# Mutations in a minibinder against HoxL

The target is the hydrogenase expression/formation protein HoxL from Cupriavidus necator.

Target sequence: MCIGIPMQVMAIEPGYAVCAGRGERRRVSSALVGDCQQGDWLLVFLDSARERIDALRAHEIDATLDMLQAALLGLDASEAQPRFELPSAMAREDLAVLSNSRDSSSY

Starting binder sequence: HKELELFVYREDGFPIIALIVEDMETGEENILILMLANDGSVLKAEEIKDGKTYISVGNVSGKSESEIRDIMLEAMKAWLREALLSQ

Folding the sequences together gives this model.
């Protein structure tokens, strides 16, 4: 699994940014994002910043990572009641007909 | 082996969460997209697998942020079980 982590720039070095996020601190390559400055939010994969993001998106990603982590931890036979059935399970026998609609291309 | 990717962004009216599982041996993809209307009233789930798209829309108006988060969590968990574990 390779998932981008939102991290905030704490300090700048030539070609690198010292960043903090999700309870850790990393020295990440800034080569792909170019100039950055203290306070910027970066989307970090491993030890490389791949995208500069704004604070709202950083917080949304962080909240989503919390949900994903909880979901991954619950993959074994958890007895949690489903509250929202997946679309494919809900209408599988009819879904091939419905998927010809324009909804499959909604952006 | 399988790879999981996550994309999170916002378009006017909808925060969007996209999860992608790719089987690196076959190139097959399973995709889940969760979209919450900006006012918190509608949750849309879009699932793309086997070249087909499946869509469900739910009214979540009046639900707390915690309740909506739990609904999204259960959808992610059910999808991840199918996409990663291949039951």
């Amino acid at each position: 699994m390779c998932i981008g982590i939102p991290m905030q720039v704490m300090a700048i070095e030539p070609g690198y940014a010292v960043c903090a996020g999700r309870g850790e601190r990393r020295r990440v390559s800034s080569a792909l994002v170019g100039d950055c400055q203290q306070g910027d939010w970066l989307l970090v994969f491993l030890d490389s910043a791949r995208e500069r993001i704004d604070a709202l998106r950083a917080h949304e990603i962080d909240a989503t990572l919390d949900m994903l982590q909880a979901a991954l931890l619950g993959l074994d036979a958890s007895e949690a009641q489903p509250r929202f059935e997946l679309p494919s399970a809900m209408a599988r026998e009819d879904l091939a007909v419905l998927s010809n609609s324009r909804d499959s291309s909604s952006y | 082996h399988k790879e999981l990717e996550l994309f999170v962004y916002r378009e006017d009216g909808f925060p969007i969460i996209a999860l992608i599982v790719e089987d690196m041996e076959t190139g097959e993809e399973n995709i889940l997209i969760l979209m919450l209307a900006n006012d918190g009233s509608v949750l849309k789930a879009e699932e793309i697998k086997d070249g087909k798209t499946y869509i469900s829309v739910g009214n979540v108006s009046g639900k707390s942020e915690s309740e909506i988060r739990d609904i999204m969590l259960e959808a992610m968990k059910a999808w991840l079980r199918e996409a990663l574990l291949s039951q």

All structures and outcomes below are computed predictions, plausible but not verified by measurement.

## Trial 1: R69F

Carrying R69F, the modelled complex appears far less stable than that of the starting design, which remains the working design. Arg69, in the binder's helix, lies against target Met67, whereas the phenylalanine variant cannot be placed reliably on HoxL. Arginine can offer its aliphatic stem to methionine while keeping its charge in water, an arrangement that a rigid ring may be unable to copy.

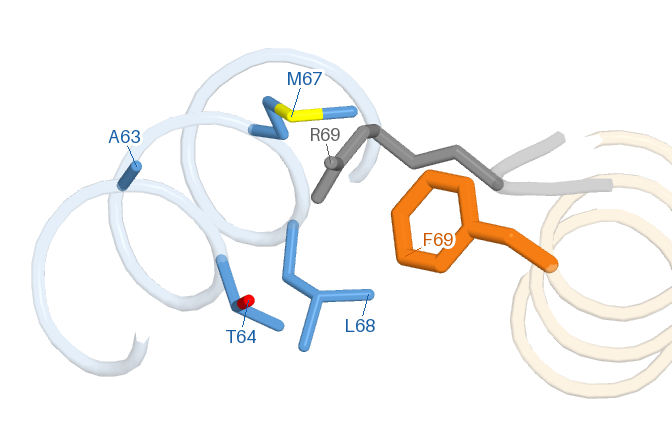
R69F with target Ala63, Thr64, Met67 and Leu68; in close-ups the old side chain is gray, the new one orange and target residues blue. Here and below, any dashes link polar atoms that lie close in one sampled model; a bond that most other predictions lack is treated as absent in the text.

## Trial 2: D70E

Should D70E be adopted, the target is predicted to be held about equally tightly. Neither acid makes a lasting contact from this helix position. Binder Glu46 and Thr53 pick up interactions with target Arg102, but these bring no evident benefit, and Asp70 stays.

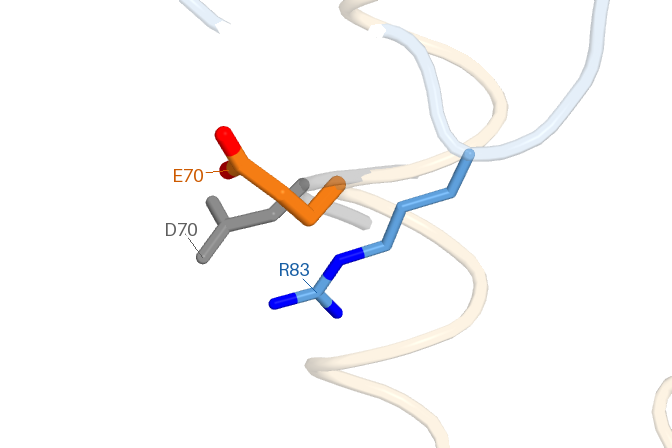
D70E with target Arg83.

## Trial 3: L19M/K49Q/M72W/M76Y

The predicted affinity of the L19M/K49Q/M72W/M76Y variant is far lower than that of the working design, and the set is dropped. Beforehand, binder Leu19 in strand 2 meets target Leu68, Lys49 in strand 4 grazes target Ser88, and both helix methionines rest on target Met67. Afterwards, no dependable binding arrangement emerges. Two bulky aromatics may crowd the Met67 site, although no mutation can be blamed individually.

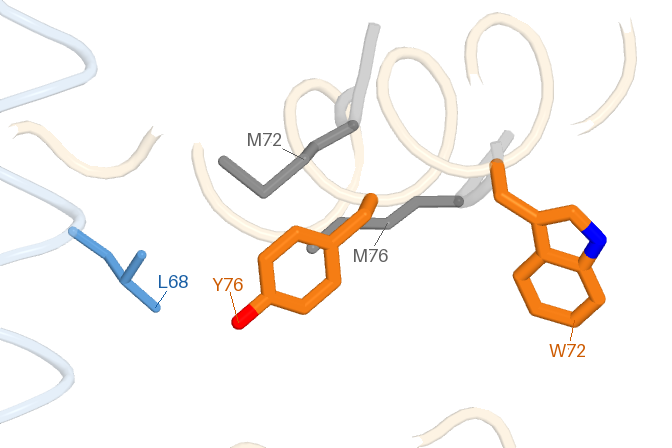
M72W and M76Y with target Leu68, the old binder overlaid on the new pose.

## Trial 4: L73K

In the model, the L73K variant engages the target about as strongly as the working design does. Lysine covers target Ala70 and Ala71 from the helix just as leucine does, presumably through its methylene groups, so a fully hydrophobic residue seems unnecessary here. Packing is both gained and lost elsewhere, and the mutation is not kept.

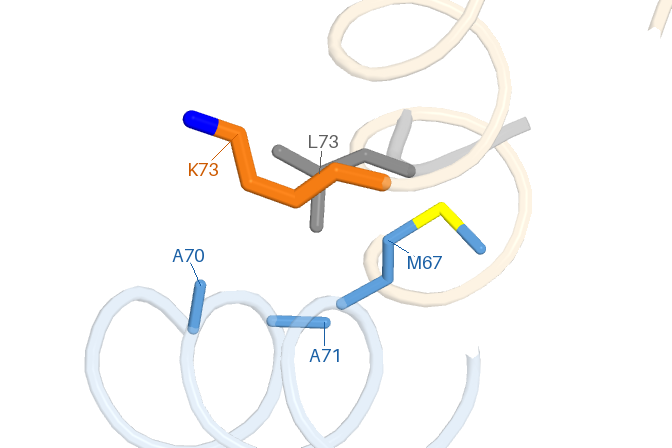
L73K with target Met67, Ala70 and Ala71.

## Trial 5: E5T/V8Q/E47M/W79F

With E5T/V8Q/E47M/W79F, the computed complex appears less stable, so the working design stands. Binder Val8, in strand 1, normally nestles among target Glu60, Ile61 and Thr64, and binder Glu47, in strand 4, hydrogen-bonds to target Ser88. Binder Glu5 and Trp79 only brush target Cys2 and Leu86, respectively. The variant's placement is uncertain. A longer, polar glutamine may suit the valine's site poorly, but its effect is not isolated.

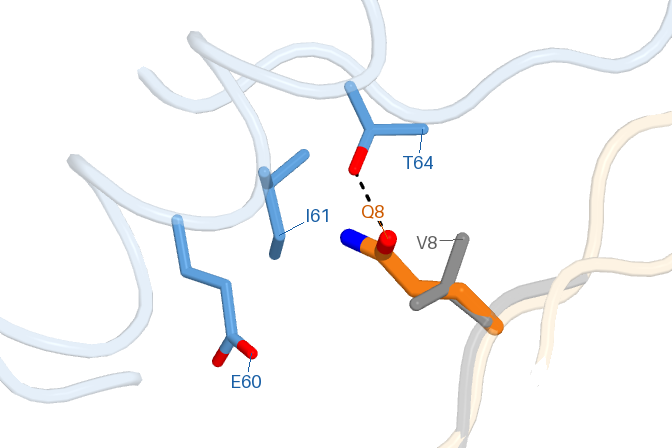
V8Q with target Glu60, Ile61 and Thr64, the old binder overlaid on the new pose.

## Trial 6: L84F

Should L84F be adopted, the target is expected to be held more weakly. Leu84, late in the binder's helix, lightly touches target Leu72 and Leu75, while phenylalanine finds no consistent partner. The binder shifts, gaining some contacts but losing others, including that of its Met76 with target Met67, and its Lys52 nears the like-charged target Arg92. The ring may fit this edge poorly, and leucine is retained.

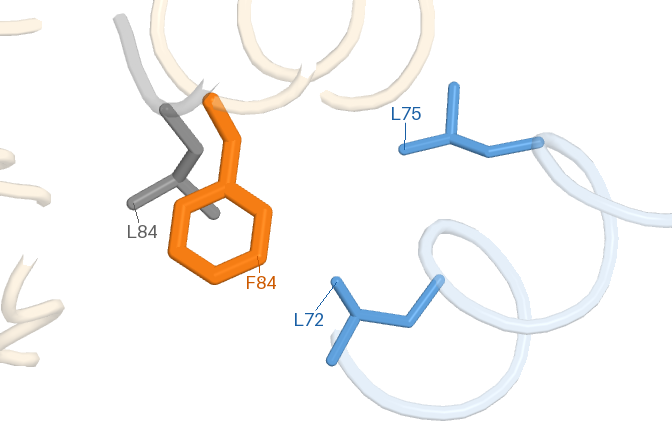
L84F with target Leu72 and Leu75.

## Trial 7: E47T

The E47T variant's computed affinity seems about the same as that of the working design. Binder Glu47 gives up its hydrogen bonds to target Ser88, and threonine instead leans on target Leu86, as does binder Leu32. The new packing may offset the lost polar bonds. Glu47 is kept, though it appears replaceable.

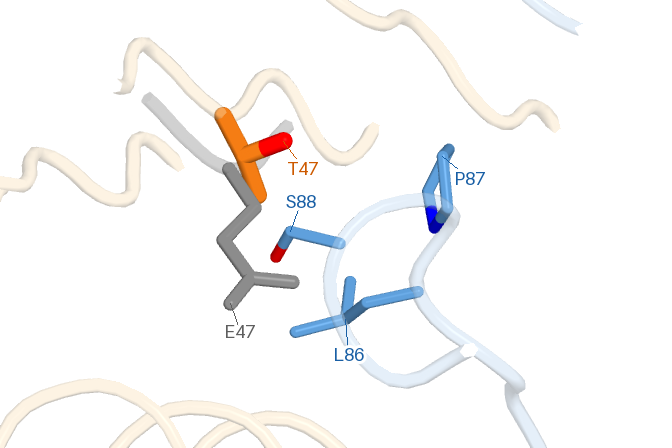
E47T with target Leu86, Pro87 and Ser88.

## Trial 8: I55V

The I55V variant is predicted to engage the target about as strongly as the working design, and is set aside. This strand 5 position is marginal either way: isoleucine skims target Pro87, and valine skims target Arg83 in a shifted pose. Binder Glu11 and Asp12 gain salt bridges to target Arg102, while some packing on target Pro87 and Leu75 disappears.

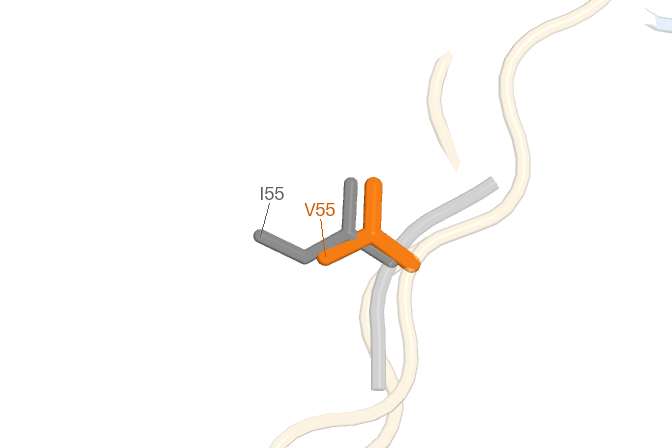
I55V, the old binder overlaid on the new pose, with no target residue near enough to draw.

## Trial 9: K49W

Carrying K49W, the modelled complex appears less stable than that of the working design. Binder Lys49 scarcely reaches target Ser88, yet with tryptophan the binder has no well-defined position on HoxL. So faint a contact does not explain the loss. Lysine stays.

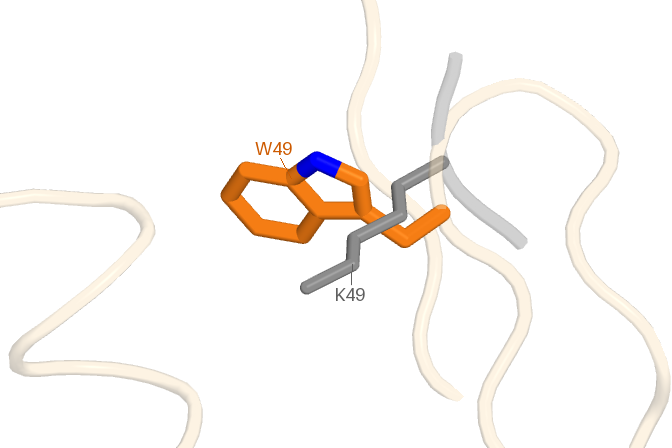
K49W, the old binder overlaid on the new pose, with no target residue in drawing range.

## Trial 10: P15R

Were P15R adopted, the predicted hold on the target would be far weaker, so the working design is unchanged. Pro15, in binder strand 2, has no persistent target contact, and the arginine variant yields no trustworthy complex. The contacts leave the cause open, although a long, positive side chain may be unwelcome here.

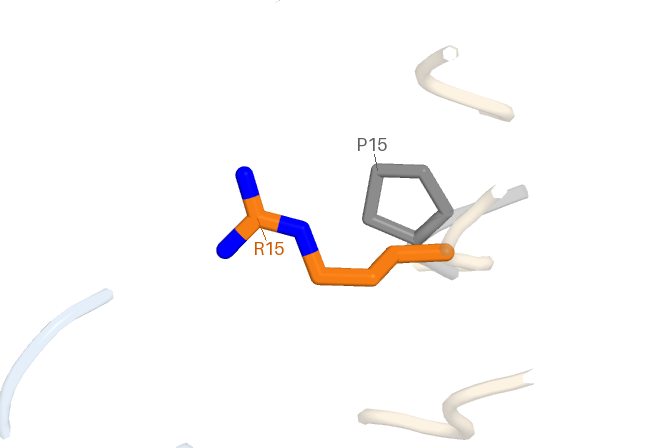
P15R, the old binder overlaid on the new pose, with no target residue close enough to show.

## Trial 11: S56I

The modelled affinity of the S56I variant is lower than that of the working design. Ser56, in binder strand 5, sits against target Pro87, and with isoleucine the binding geometry becomes uncertain. A larger, branched side chain may leave too little room for the proline ring. Serine is retained.

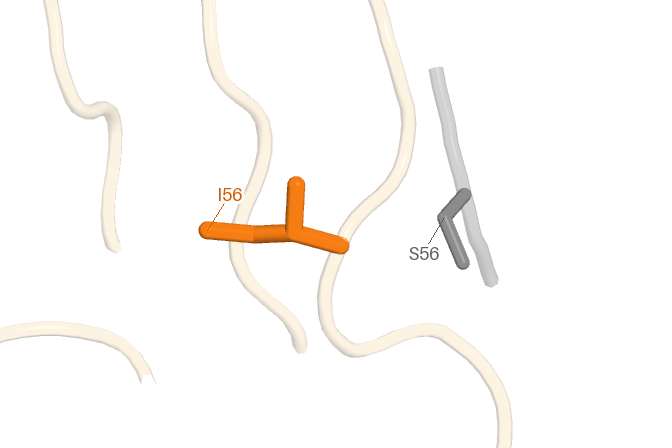
S56I, the old binder overlaid on the new pose, with no target residue near enough to draw.

## Trial 12: E82T

As computed, the E82T variant engages the target about as strongly as the working design does. From the helix, glutamate just reaches target Ser88, and threonine just reaches target Gln81. The pose moves, adding strand 1 contacts with target Ser105, Ser106 and Tyr107 while losing packing on target Pro87 and Leu75. The mutation is not carried forward.

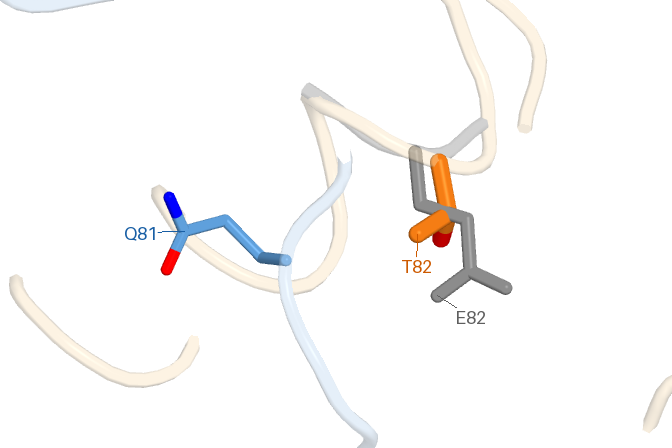
E82T with target Gln81, the old binder overlaid on the new pose.

## Trial 13: L73Q

With L73Q, the predicted complex appears slightly more stable, and this variant becomes the working design. Glutamine lies over target Ala70 and Ala71, as leucine and lysine do, so the contacts do not account for the small gain. A neutral amide may suit a partly exposed site a little better than either.

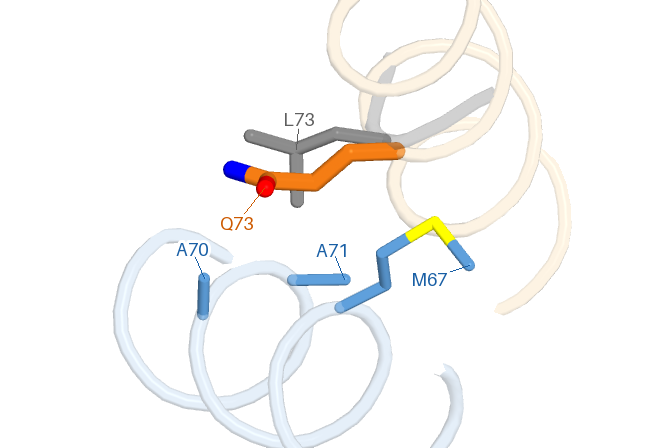
L73Q with target Met67, Ala70 and Ala71.

## Trial 14: E3L/L4R/E47N/S56I

Should E3L/L4R/E47N/S56I be adopted, the target is expected to be held far more weakly. In the working design, binder Leu4 contacts target Met1, Ile3 and Leu68 and shares a backbone hydrogen bond with target Cys2, while binder Glu3 grazes that terminus. Binder Glu47 and Ser56 both meet target Pro87. The variant has no reliable pose and is discarded. Arginine in the leucine's nonpolar site is a plausible cost, but S56I is already unfavorable alone and the contributions cannot be separated.

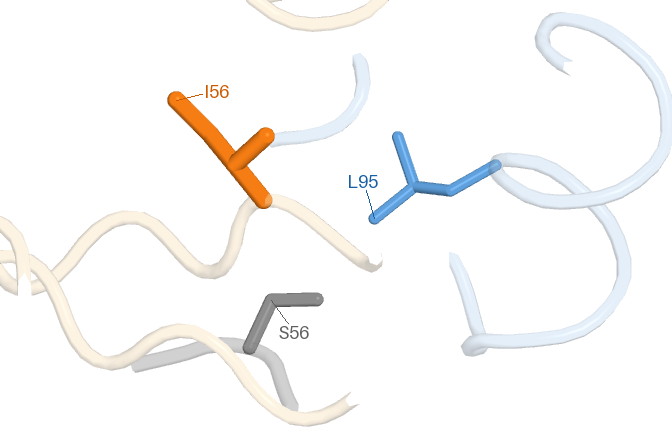
S56I with target Leu95, the old binder overlaid on the new pose.

## Trial 15: K77Q

The K77Q variant's predicted affinity is slightly higher, and the mutation joins L73Q in the working design. This helix position loses a salt bridge to target Glu79 and contact with target Leu75, but still rests on target Ala71 and Gly74. Both the new glutamine and binder Arg81 now hydrogen-bond to the backbone of target Gly74, which may narrowly outweigh the lost ion pair.

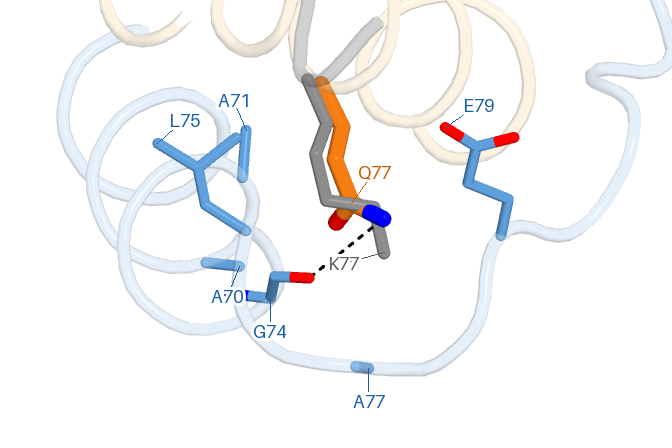
K77Q with target Ala70, Ala71, Gly74, Leu75, Ala77 and Glu79.

## Trial 16: P15L/A18K/I55E/G58I

The P15L/A18K/I55E/G58I variant is predicted to engage the target far more strongly than the working design, and all four mutations are kept. In strand 5, binder Ile58 presses against target Phe84, which glycine hardly reaches. Binder Leu15 adds a contact with target Glu60 that proline lacks. Binder Lys18, like the alanine before it, has no steady partner, and Glu55 remains at the fringe of target Pro87. Elsewhere, binder Glu67 gains a salt bridge to target Arg83. The added nonpolar packing is a reasonable explanation, but no variant isolates any of the four.

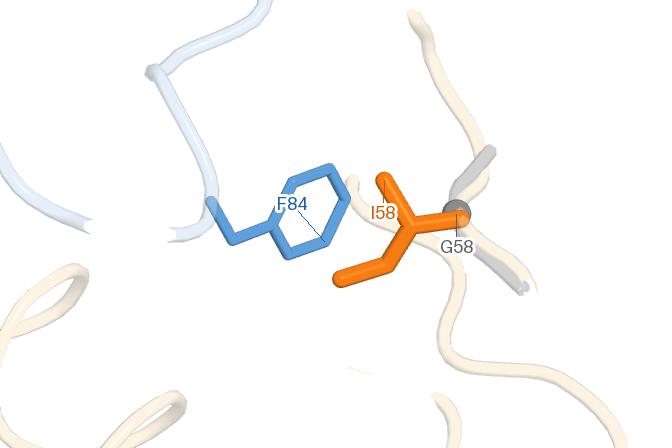
G58I with target Phe84.

## The final design and what HoxL favors

The best design overall carries P15L/A18K/I55E/G58I/L73Q/K77Q. It is predicted to bind far better than the start, with a confidently modelled interface.

Final binder sequence: HKELELFVYREDGFLIIKLIVEDMETGEENILILMLANDGSVLKAEEIKDGKTYESVINVSGKSESEIRDIMQEAMQAWLREALLSQ

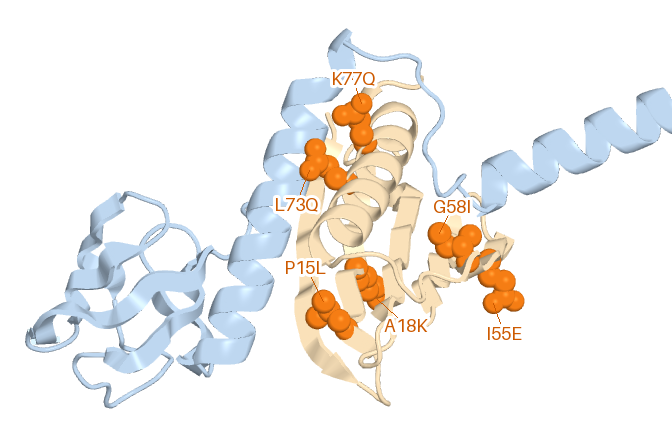
The whole final complex, with the target pale blue, the binder pale orange and side chains that differ from the start as orange spheres.

The predictions favor aliphatic cover for the target's N-terminus and its helical face from Glu60 to Leu72. Binder Leu4, Leu6, Val8, Leu15, Ile17 and Leu19 supply this from the strands, and Met72, Met76 and Leu80 from the helix. Long polar side chains suit the margins: binder Arg10 pairs with target Glu60, and binder Arg69 lies on target Met67. Glutamine is slightly preferred at binder positions 73 and 77, the latter joining Arg81 in bonding to the target backbone at Gly74.

Along the target's stretch from Arg83 to Ser88, the favored binder places Glu67 and Glu74 by target Arg83, and Leu43, Ala45 and Ile58 around target Phe84. Binder Tyr54 and the small Ser56 meet target Pro87, while position 47 accepts glutamate or threonine.

The predictions disfavor the aromatic replacements tried at binder positions 49, 69 and 84, arginine at 15 and isoleucine at 56. Aromatics at 72 and 76, charge at 4 and a polar residue at 8 are also suspect, though only on the evidence of combined mutations. Extra contacts with the target's C-terminal tail bring no predicted advantage.